The target is the ribonuclease VapC, a member of a family of toxins from prokaryotic toxin–antitoxin systems. Its site here is a mostly helical surface, approached by a nanobody (VHH).

Target sequence: MTTAVLDASAILALLRGEPGADKVKAVLPGAAVTTVNLSEVVGHFARNGIAEADVRSVLGPLPLERIPFDEDLAYAAGTLLPLTRTAGLSLGDRACLALARRLGVPAVTADRPWRGIAGAVGVAVDVIR

Starting nanobody sequence: EVQLVESGGGLVQPGRSLTLSCAASGFTDSDNDMGWYRQAPGKQRELVAAIINLLTAYADSVKGRFTISRDNAKNSIYLQMNSLRPEDTALYYCARLRWRGGNIVVDYWGQGTQVTVSS

Predicted complex (target, then binder):
């Protein structure tokens, strides 16, 4: 049973040992991530020259469900654009929120601006730092 | 005041093993990002292996032969180098890594320890 959806910033905080990492570790059992946000995490390490195999070695064992970004999520994420306008959220951010709304669970992020749009989107937002 | 002191280098025959050690001082308790770089004569310094919090990374040329490890109690990292080849001959440097924005940078280097693989 999925209990939270993580965005890329939350997963990066865990992997890099940033402030808030302990909060991410605590919610990791039962957490989910969209494949859009997963791609953002992989890209972060790839730009630093880290091989895909090494990234797979650290991500693969995590008890983190990977949810494909399908057509339904694409429409849901797209329709969030006017509701998240003031926070300037990316496609990946809206994909995370769309999944969290579909599942009725909190979205977990390191990005403080998400607090300001939580009510408009109808998603509980847990900012890890 | 951060200091990195490498040891364990030497002259070895091809196919043999060496273990390099790097003792670190001046770190805080949360300082986990360290790595090994090497520089062969006439070449640029290159990453060999790194521990970046939960992630371990290796250069393709050493994957499967070299293993990086960390002992937090001793504030040290190690490089186990197996199946050594002449092309592994280089000056090996311990390095402290830091995230500067979205980029990994080296903010402190050790003095280096020489590894020579020769028959």

Numbering runs sequentially along each chain and follows no antibody scheme. The site brings together target residues L14 to G17 and a stretch from H44 to V58. It offers hydrophobic side chains in L14, L15, F45, I50, V55 and V58, and polar or charged ones in R16, H44, R47, N48 and D54.

Each round is compared with the template, meaning the best design so far. All structures, and every gain, loss or unchanged result, are computed rather than measured.

## Round 1: position 103

Replacing N with D at position 103, in the binder's CDR3, leaves predicted affinity about the same. The hydrogen bond to target R47 becomes a salt bridge, while binder W99 loses its packing against target N48. The charge pair may be offset by that loss or by the cost of stripping water from a carboxylate. The starting design remains the template.

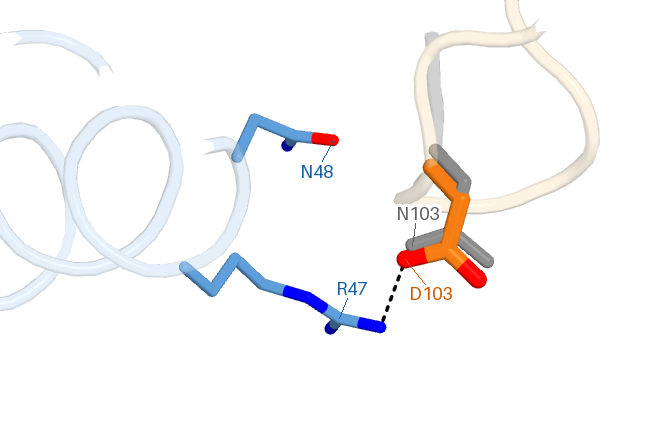
N to D at position 103 beside target R47 and N48, with the old side chain gray, the new one orange and target residues blue. The close-ups each come from a single predicted structure, whose polar contacts are dashed; the discussion ignores those that don't recur across predictions.

## Round 2: position 54

L to N at position 54, in CDR2, is predicted to weaken binding greatly. The leucine rests against target L14 and L15, whereas the variant cannot be placed reliably on the target. Asparagine is similar in size but polar, so the likely problem is the loss of a hydrophobic match. Leucine stays.

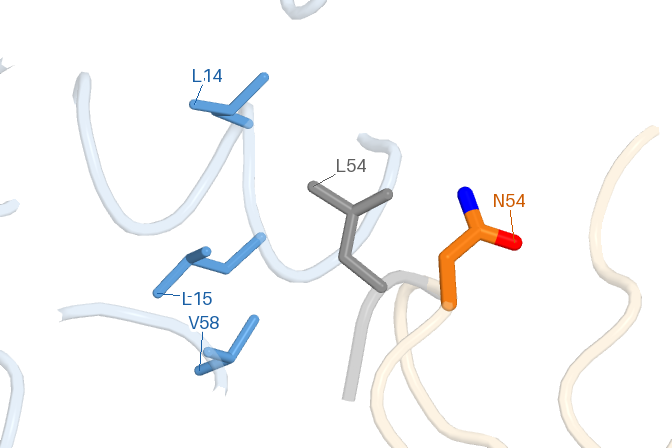
L to N at position 54, laid onto the template's pose, with target L14, L15 and V58.

## Round 3: position 53

N to V at position 53, also in CDR2, is computed to be strongly unfavorable. The asparagine hydrogen bonds to the backbone of target L14 and L15 and fits against L15, R16 and G17. With valine, no dependable binding arrangement emerges. Its side chain cannot form hydrogen bonds, which suggests that the amide helps anchor this loop. The template is unchanged.

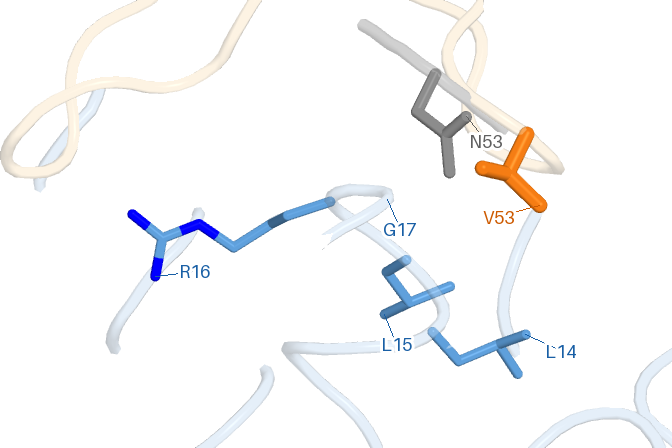
N to V at position 53, shown with target L14, L15, R16 and G17.

## Round 4: position 52

With I to L at position 52, in CDR2, predicted affinity rises. Both isomers only graze target L15 and I50, and the differences appear nearby: binder L54 gains a backbone-to-backbone hydrogen bond with target L15, and binder L55 now packs against target V58. Moving the side-chain branch away from the backbone may let the loop settle more closely. The L52 variant becomes the template.

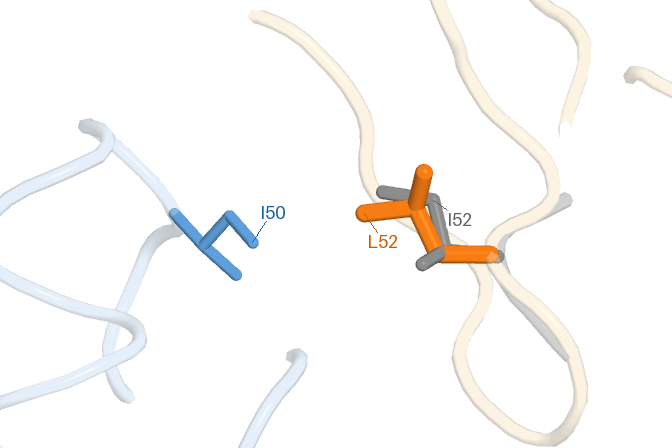
I to L at position 52, near target I50.

## Round 5: position 53

Predicted affinity falls sharply with N to K at position 53. Lysine lies against target G17, giving up the asparagine's hydrogen bonds to the L14 and L15 backbone and its packing with L15 and R16. Binder L54 also loses its backbone bond to target L15, and binder L55 its contact with target F45. A long, charged side chain apparently cannot reproduce the short amide's geometry, and the replacement is dropped.

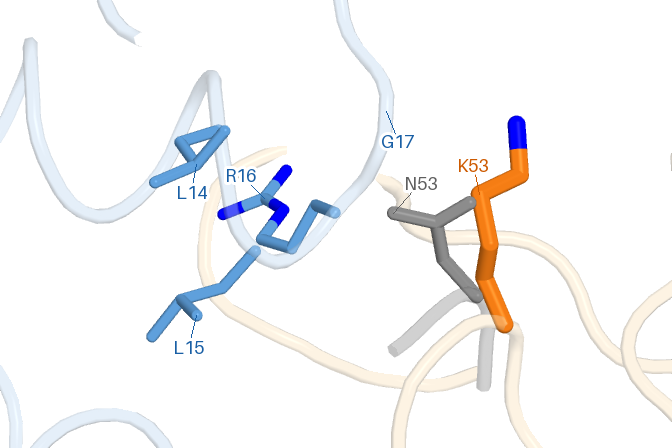
N to K at position 53, alongside target L14 through G17.

## Round 6: position 102

G to W at position 102, in CDR3, is predicted to weaken binding. The backbone hydrogen bond to target N48 persists, and the indole adds packing against target H44 and R47, so the contacts do not explain the decline. One possibility is that so bulky a ring is awkward to accommodate on this polar patch. The template keeps glycine.

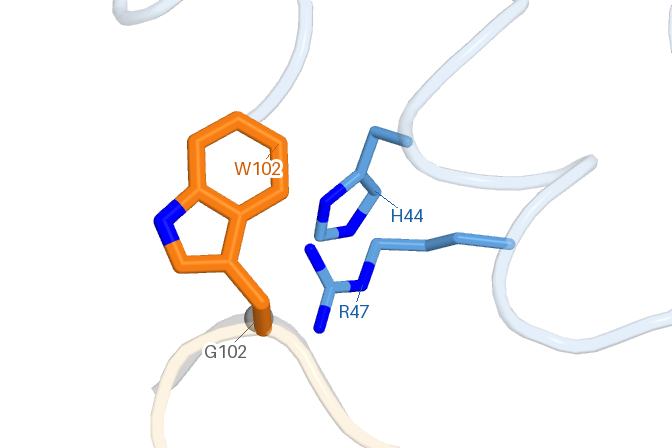
G to W at position 102, with target H44 and R47.

## Round 7: position 52

L to N at position 52 is predicted to be severely damaging. Although the leucine only brushes target L15 and I50, the variant has no well-defined position on the target. A nonpolar residue here may matter mainly by supporting the shape of CDR2. Leucine is retained.

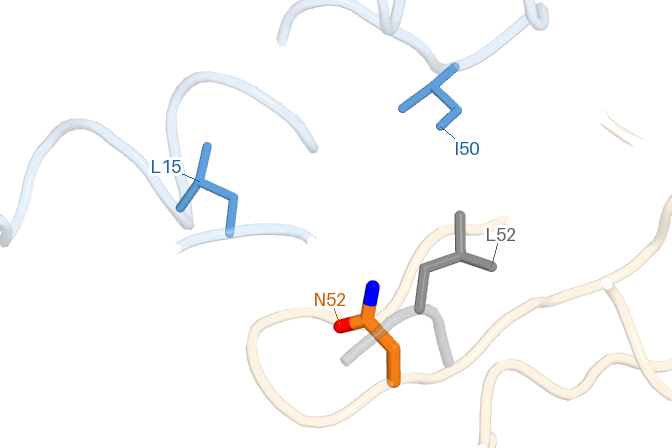
L to N at position 52, superimposed on the template's pose near target L15 and I50.

## Round 8: position 55

Changing L to N at position 55, in CDR2, makes predicted affinity fall steeply. The leucine sits against a hydrophobic cluster of target F45, I50 and V58, and the asparagine variant yields no trustworthy complex. An amide buried there would probably give up water without finding new hydrogen-bond partners. The template stands.

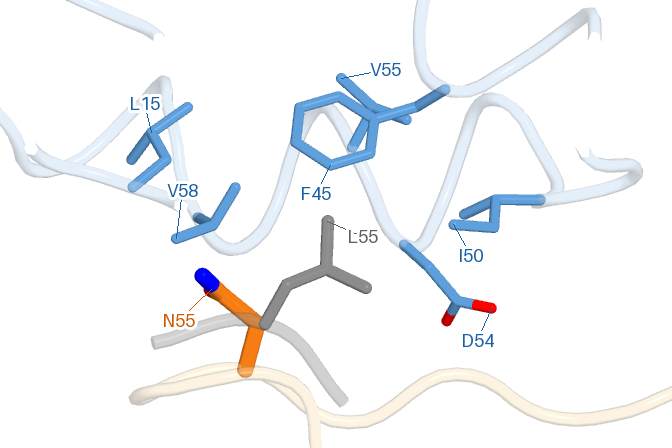
L to N at position 55, overlaid on the template's pose among target L15, F45, I50, D54, V55 and V58.

## Round 9: positions 55 and 99

L to Y at position 55 and W to V at position 99 are together computed to be highly unfavorable. In the template, binder L55 meets target F45, I50 and V58, while W99 in CDR3 covers target R16, F45 and N48. The variant's placement is uncertain. Tyrosine may crowd the first patch and valine may be too small for the second, but their effects cannot be separated. Neither is kept.

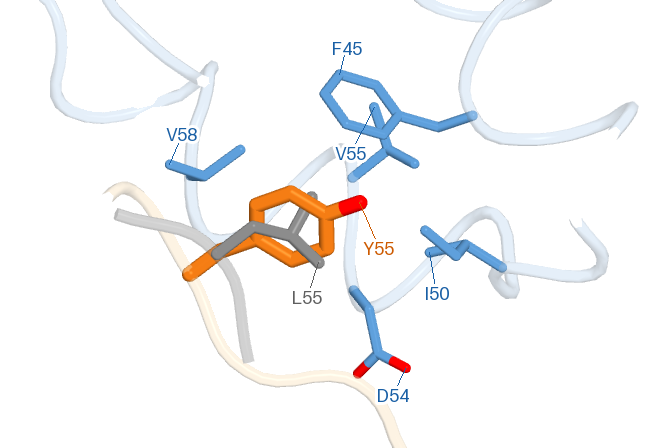
L to Y at position 55, laid onto the template's pose, with target F45, I50, D54, V55 and V58.

## Round 10: position 52

L to D at position 52 is predicted to weaken binding drastically. Leucine's light contact with target L15 and I50 gives way to a model with no reliable docking. Aspartate and asparagine both roughly share leucine's shape, so their similar outcomes suggest that hydrophobic character is needed here. The template keeps L52.

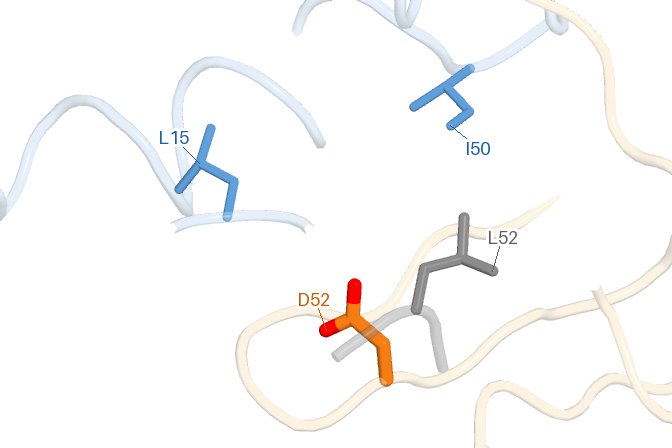
L to D at position 52, placed in the template's pose beside target L15 and I50.

## Round 11: position 103

N to S at position 103 is predicted to be tolerated, with essentially no change in affinity. Serine gives up the hydrogen bond to target R47 and only skims target N48. That bond therefore seems to contribute little, perhaps because water can substitute for it. With no clear gain, asparagine stays.

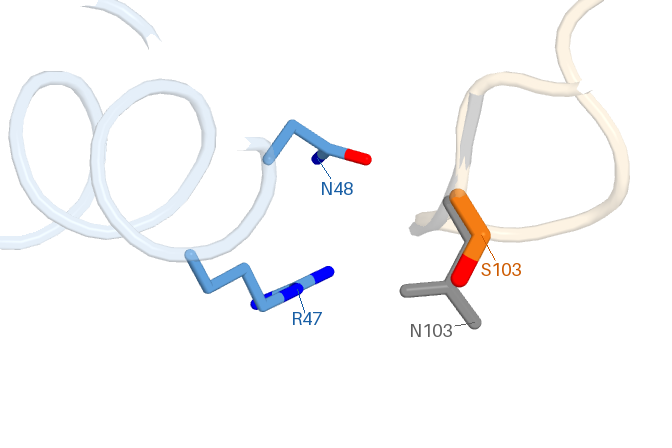
N to S at position 103, near target R47 and N48.

## Round 12: positions 31 and 104

Combining D to N at position 31 with I to L at position 104 is predicted to strengthen binding. Position 31, in CDR1, has no consistent target contact before or after. Position 104, in CDR3, keeps both its backbone hydrogen bond and its packing with target N48. The contacts leave the gain unexplained, and it could come from the removed negative charge, the altered branching or both. Both replacements enter the template.

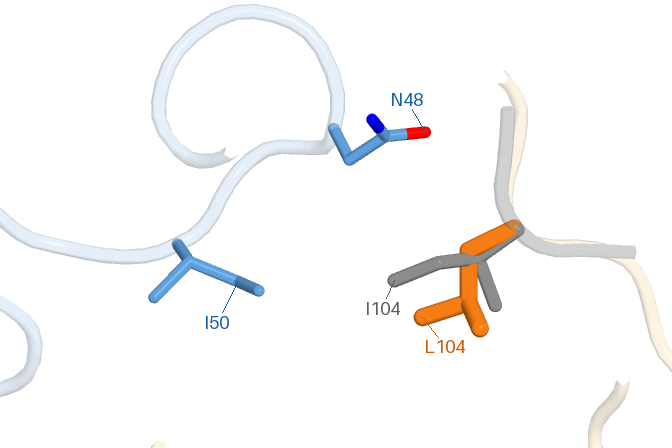
I to L at position 104, with target N48 and I50.

## Round 13: position 102

G to D at position 102 is computed to be favorable. Glycine makes backbone hydrogen bonds to target R47 and N48 in this template. Aspartate keeps the bond to N48, engages R47 through a salt bridge instead, and packs against target H44. Next door, binder G101 gains a backbone hydrogen bond to target R16.

Tryptophan reaches the same histidine and arginine in round 6 with the opposite outcome, so compact size and complementary charge probably count for more than added contact area. D102 is carried forward.

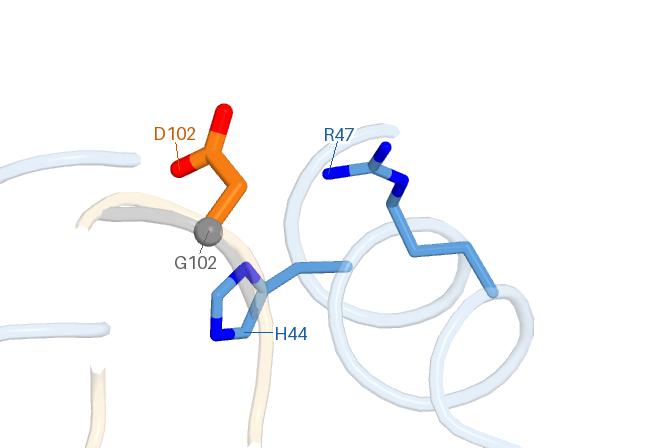
G to D at position 102, beside target H44 and R47.

## Round 14: position 104

Predicted affinity falls a long way with L to G at position 104. Leucine packs against target N48 and hydrogen bonds to it through the backbone, while the variant finds no convincing binding mode. Glycine could in principle make the same bond, so lost packing or a more flexible CDR3 is the likelier cause. L104 remains.

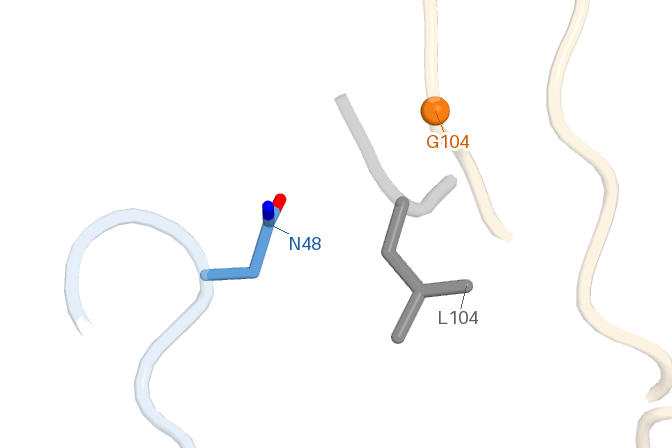
L to G at position 104, superimposed on the template's pose next to target N48.

## Round 15: positions 53 and 57

N to S at position 53, paired with A to F at position 57 in the same loop, is predicted to be very damaging. Serine loses the hydrogen bonds to the target L14 and L15 backbone and makes only glancing contact with L15, R16 and G17. Phenylalanine keeps alanine's contact with target I50 and also reaches target D54. Meanwhile, the backbone bonds from binder L54 to target L15 and from binder Y58 to target D54 disappear.

Earlier results at position 53 make serine a plausible cause, but the large ring could also displace the loop. Both replacements are discarded.

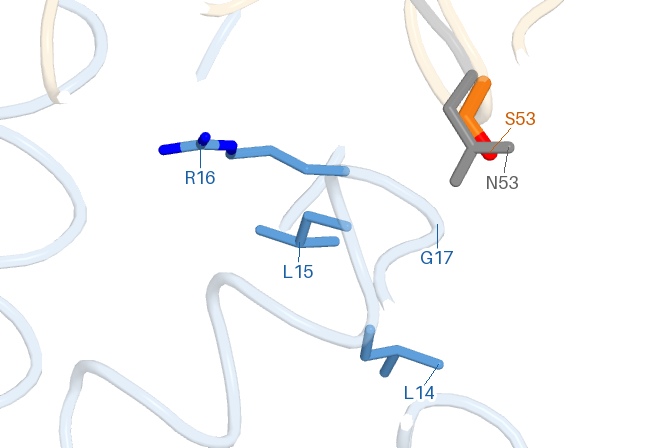
N to S at position 53, with target L14, L15, R16 and G17.

## Round 16: positions 52 and 55

Together, L to W at position 52 and L to D at position 55 are predicted to weaken binding severely. Binder L52 lightly touches target L15 and I50, and binder L55 nestles against target F45, I50, V55 and V58. The variant cannot be positioned with confidence. A charge in that hydrophobic cluster is probably costly, and tryptophan may distort the loop, though neither effect is isolated. Both leucines stay.

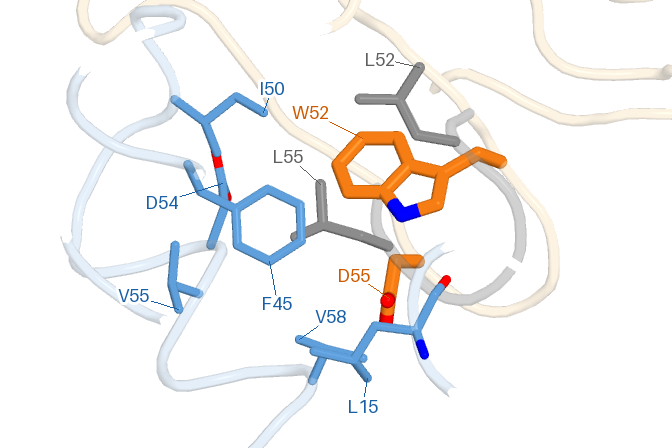
L to D at position 55 and L to W at position 52, overlaid on the template's pose with target L15, F45, I50, D54, V55 and V58.

## Round 17: position 58

Y to F at position 58, in CDR2, is computed to be roughly neutral. Either residue hydrogen bonds to target D54 through its own backbone, which is consistent with the tyrosine hydroxyl being dispensable. The template keeps tyrosine.

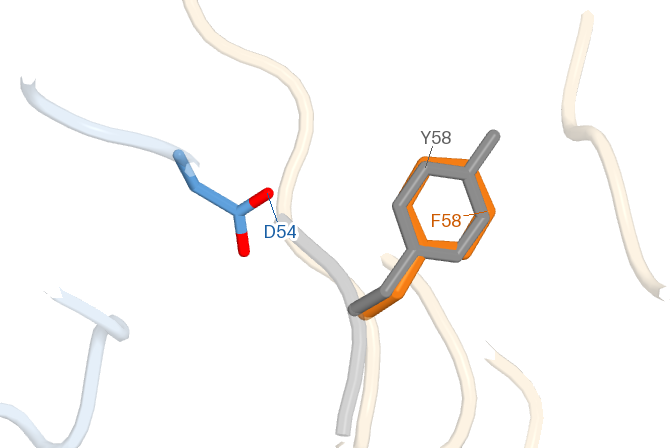
Y to F at position 58, near target D54.

## The final design and what the target favors

The best design overall is the template from round 13. It carries D to N at position 31, I to L at position 52, G to D at position 102 and I to L at position 104. Its predicted binding is far better than that of the start, and its interface is modelled with confidence.

Final nanobody sequence: EVQLVESGGGLVQPGRSLTLSCAASGFTDSNNDMGWYRQAPGKQRELVAAILNLLTAYADSVKGRFTISRDNAKNSIYLQMNSLRPEDTALYYCARLRWRGDNLVVDYWGQGTQVTVSS

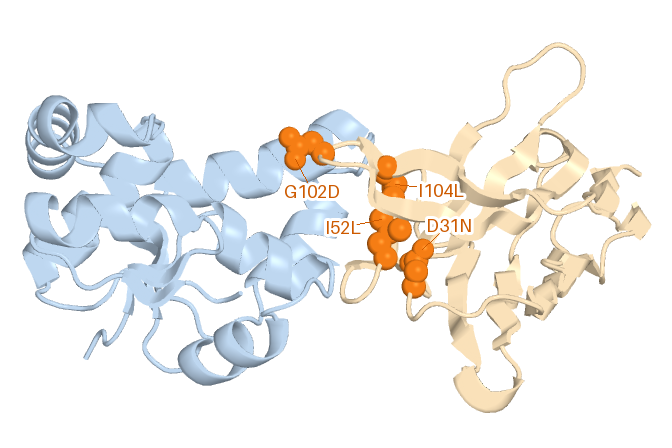
The whole final complex, with the target pale blue, the binder pale orange and the side chains that differ from the start as orange spheres.

The predictions favor a CDR2 that sets a precise polar anchor among aliphatic side chains. Position 53 calls for asparagine to bond with the backbone of target L14 and L15. Leucine at 54 covers those same target residues, and leucine at 55 fits the cluster of target F45, I50, V55 and V58. Position 52 also prefers leucine, despite making little direct contact.

In CDR3, the predictions favor a compact acidic residue at 102, facing target R47, and an aliphatic side chain at 104 against target N48. The gain with L104 is seen only together with N31, so the two are best kept as a pair. Binder W99 spans target R16, H44, F45 and N48, and binder A57 meets target I50, but neither is varied alone. The salt bridge from framework K63 to target D54 is untested. There is more freedom at binder position 103, which accepts D or S, and at 58, which accepts F.

On the computed evidence, the replacements to avoid are polar or charged residues at binder positions 52, 54 and 55, loss of the asparagine at 53, a bulky aromatic at 102 and glycine at 104.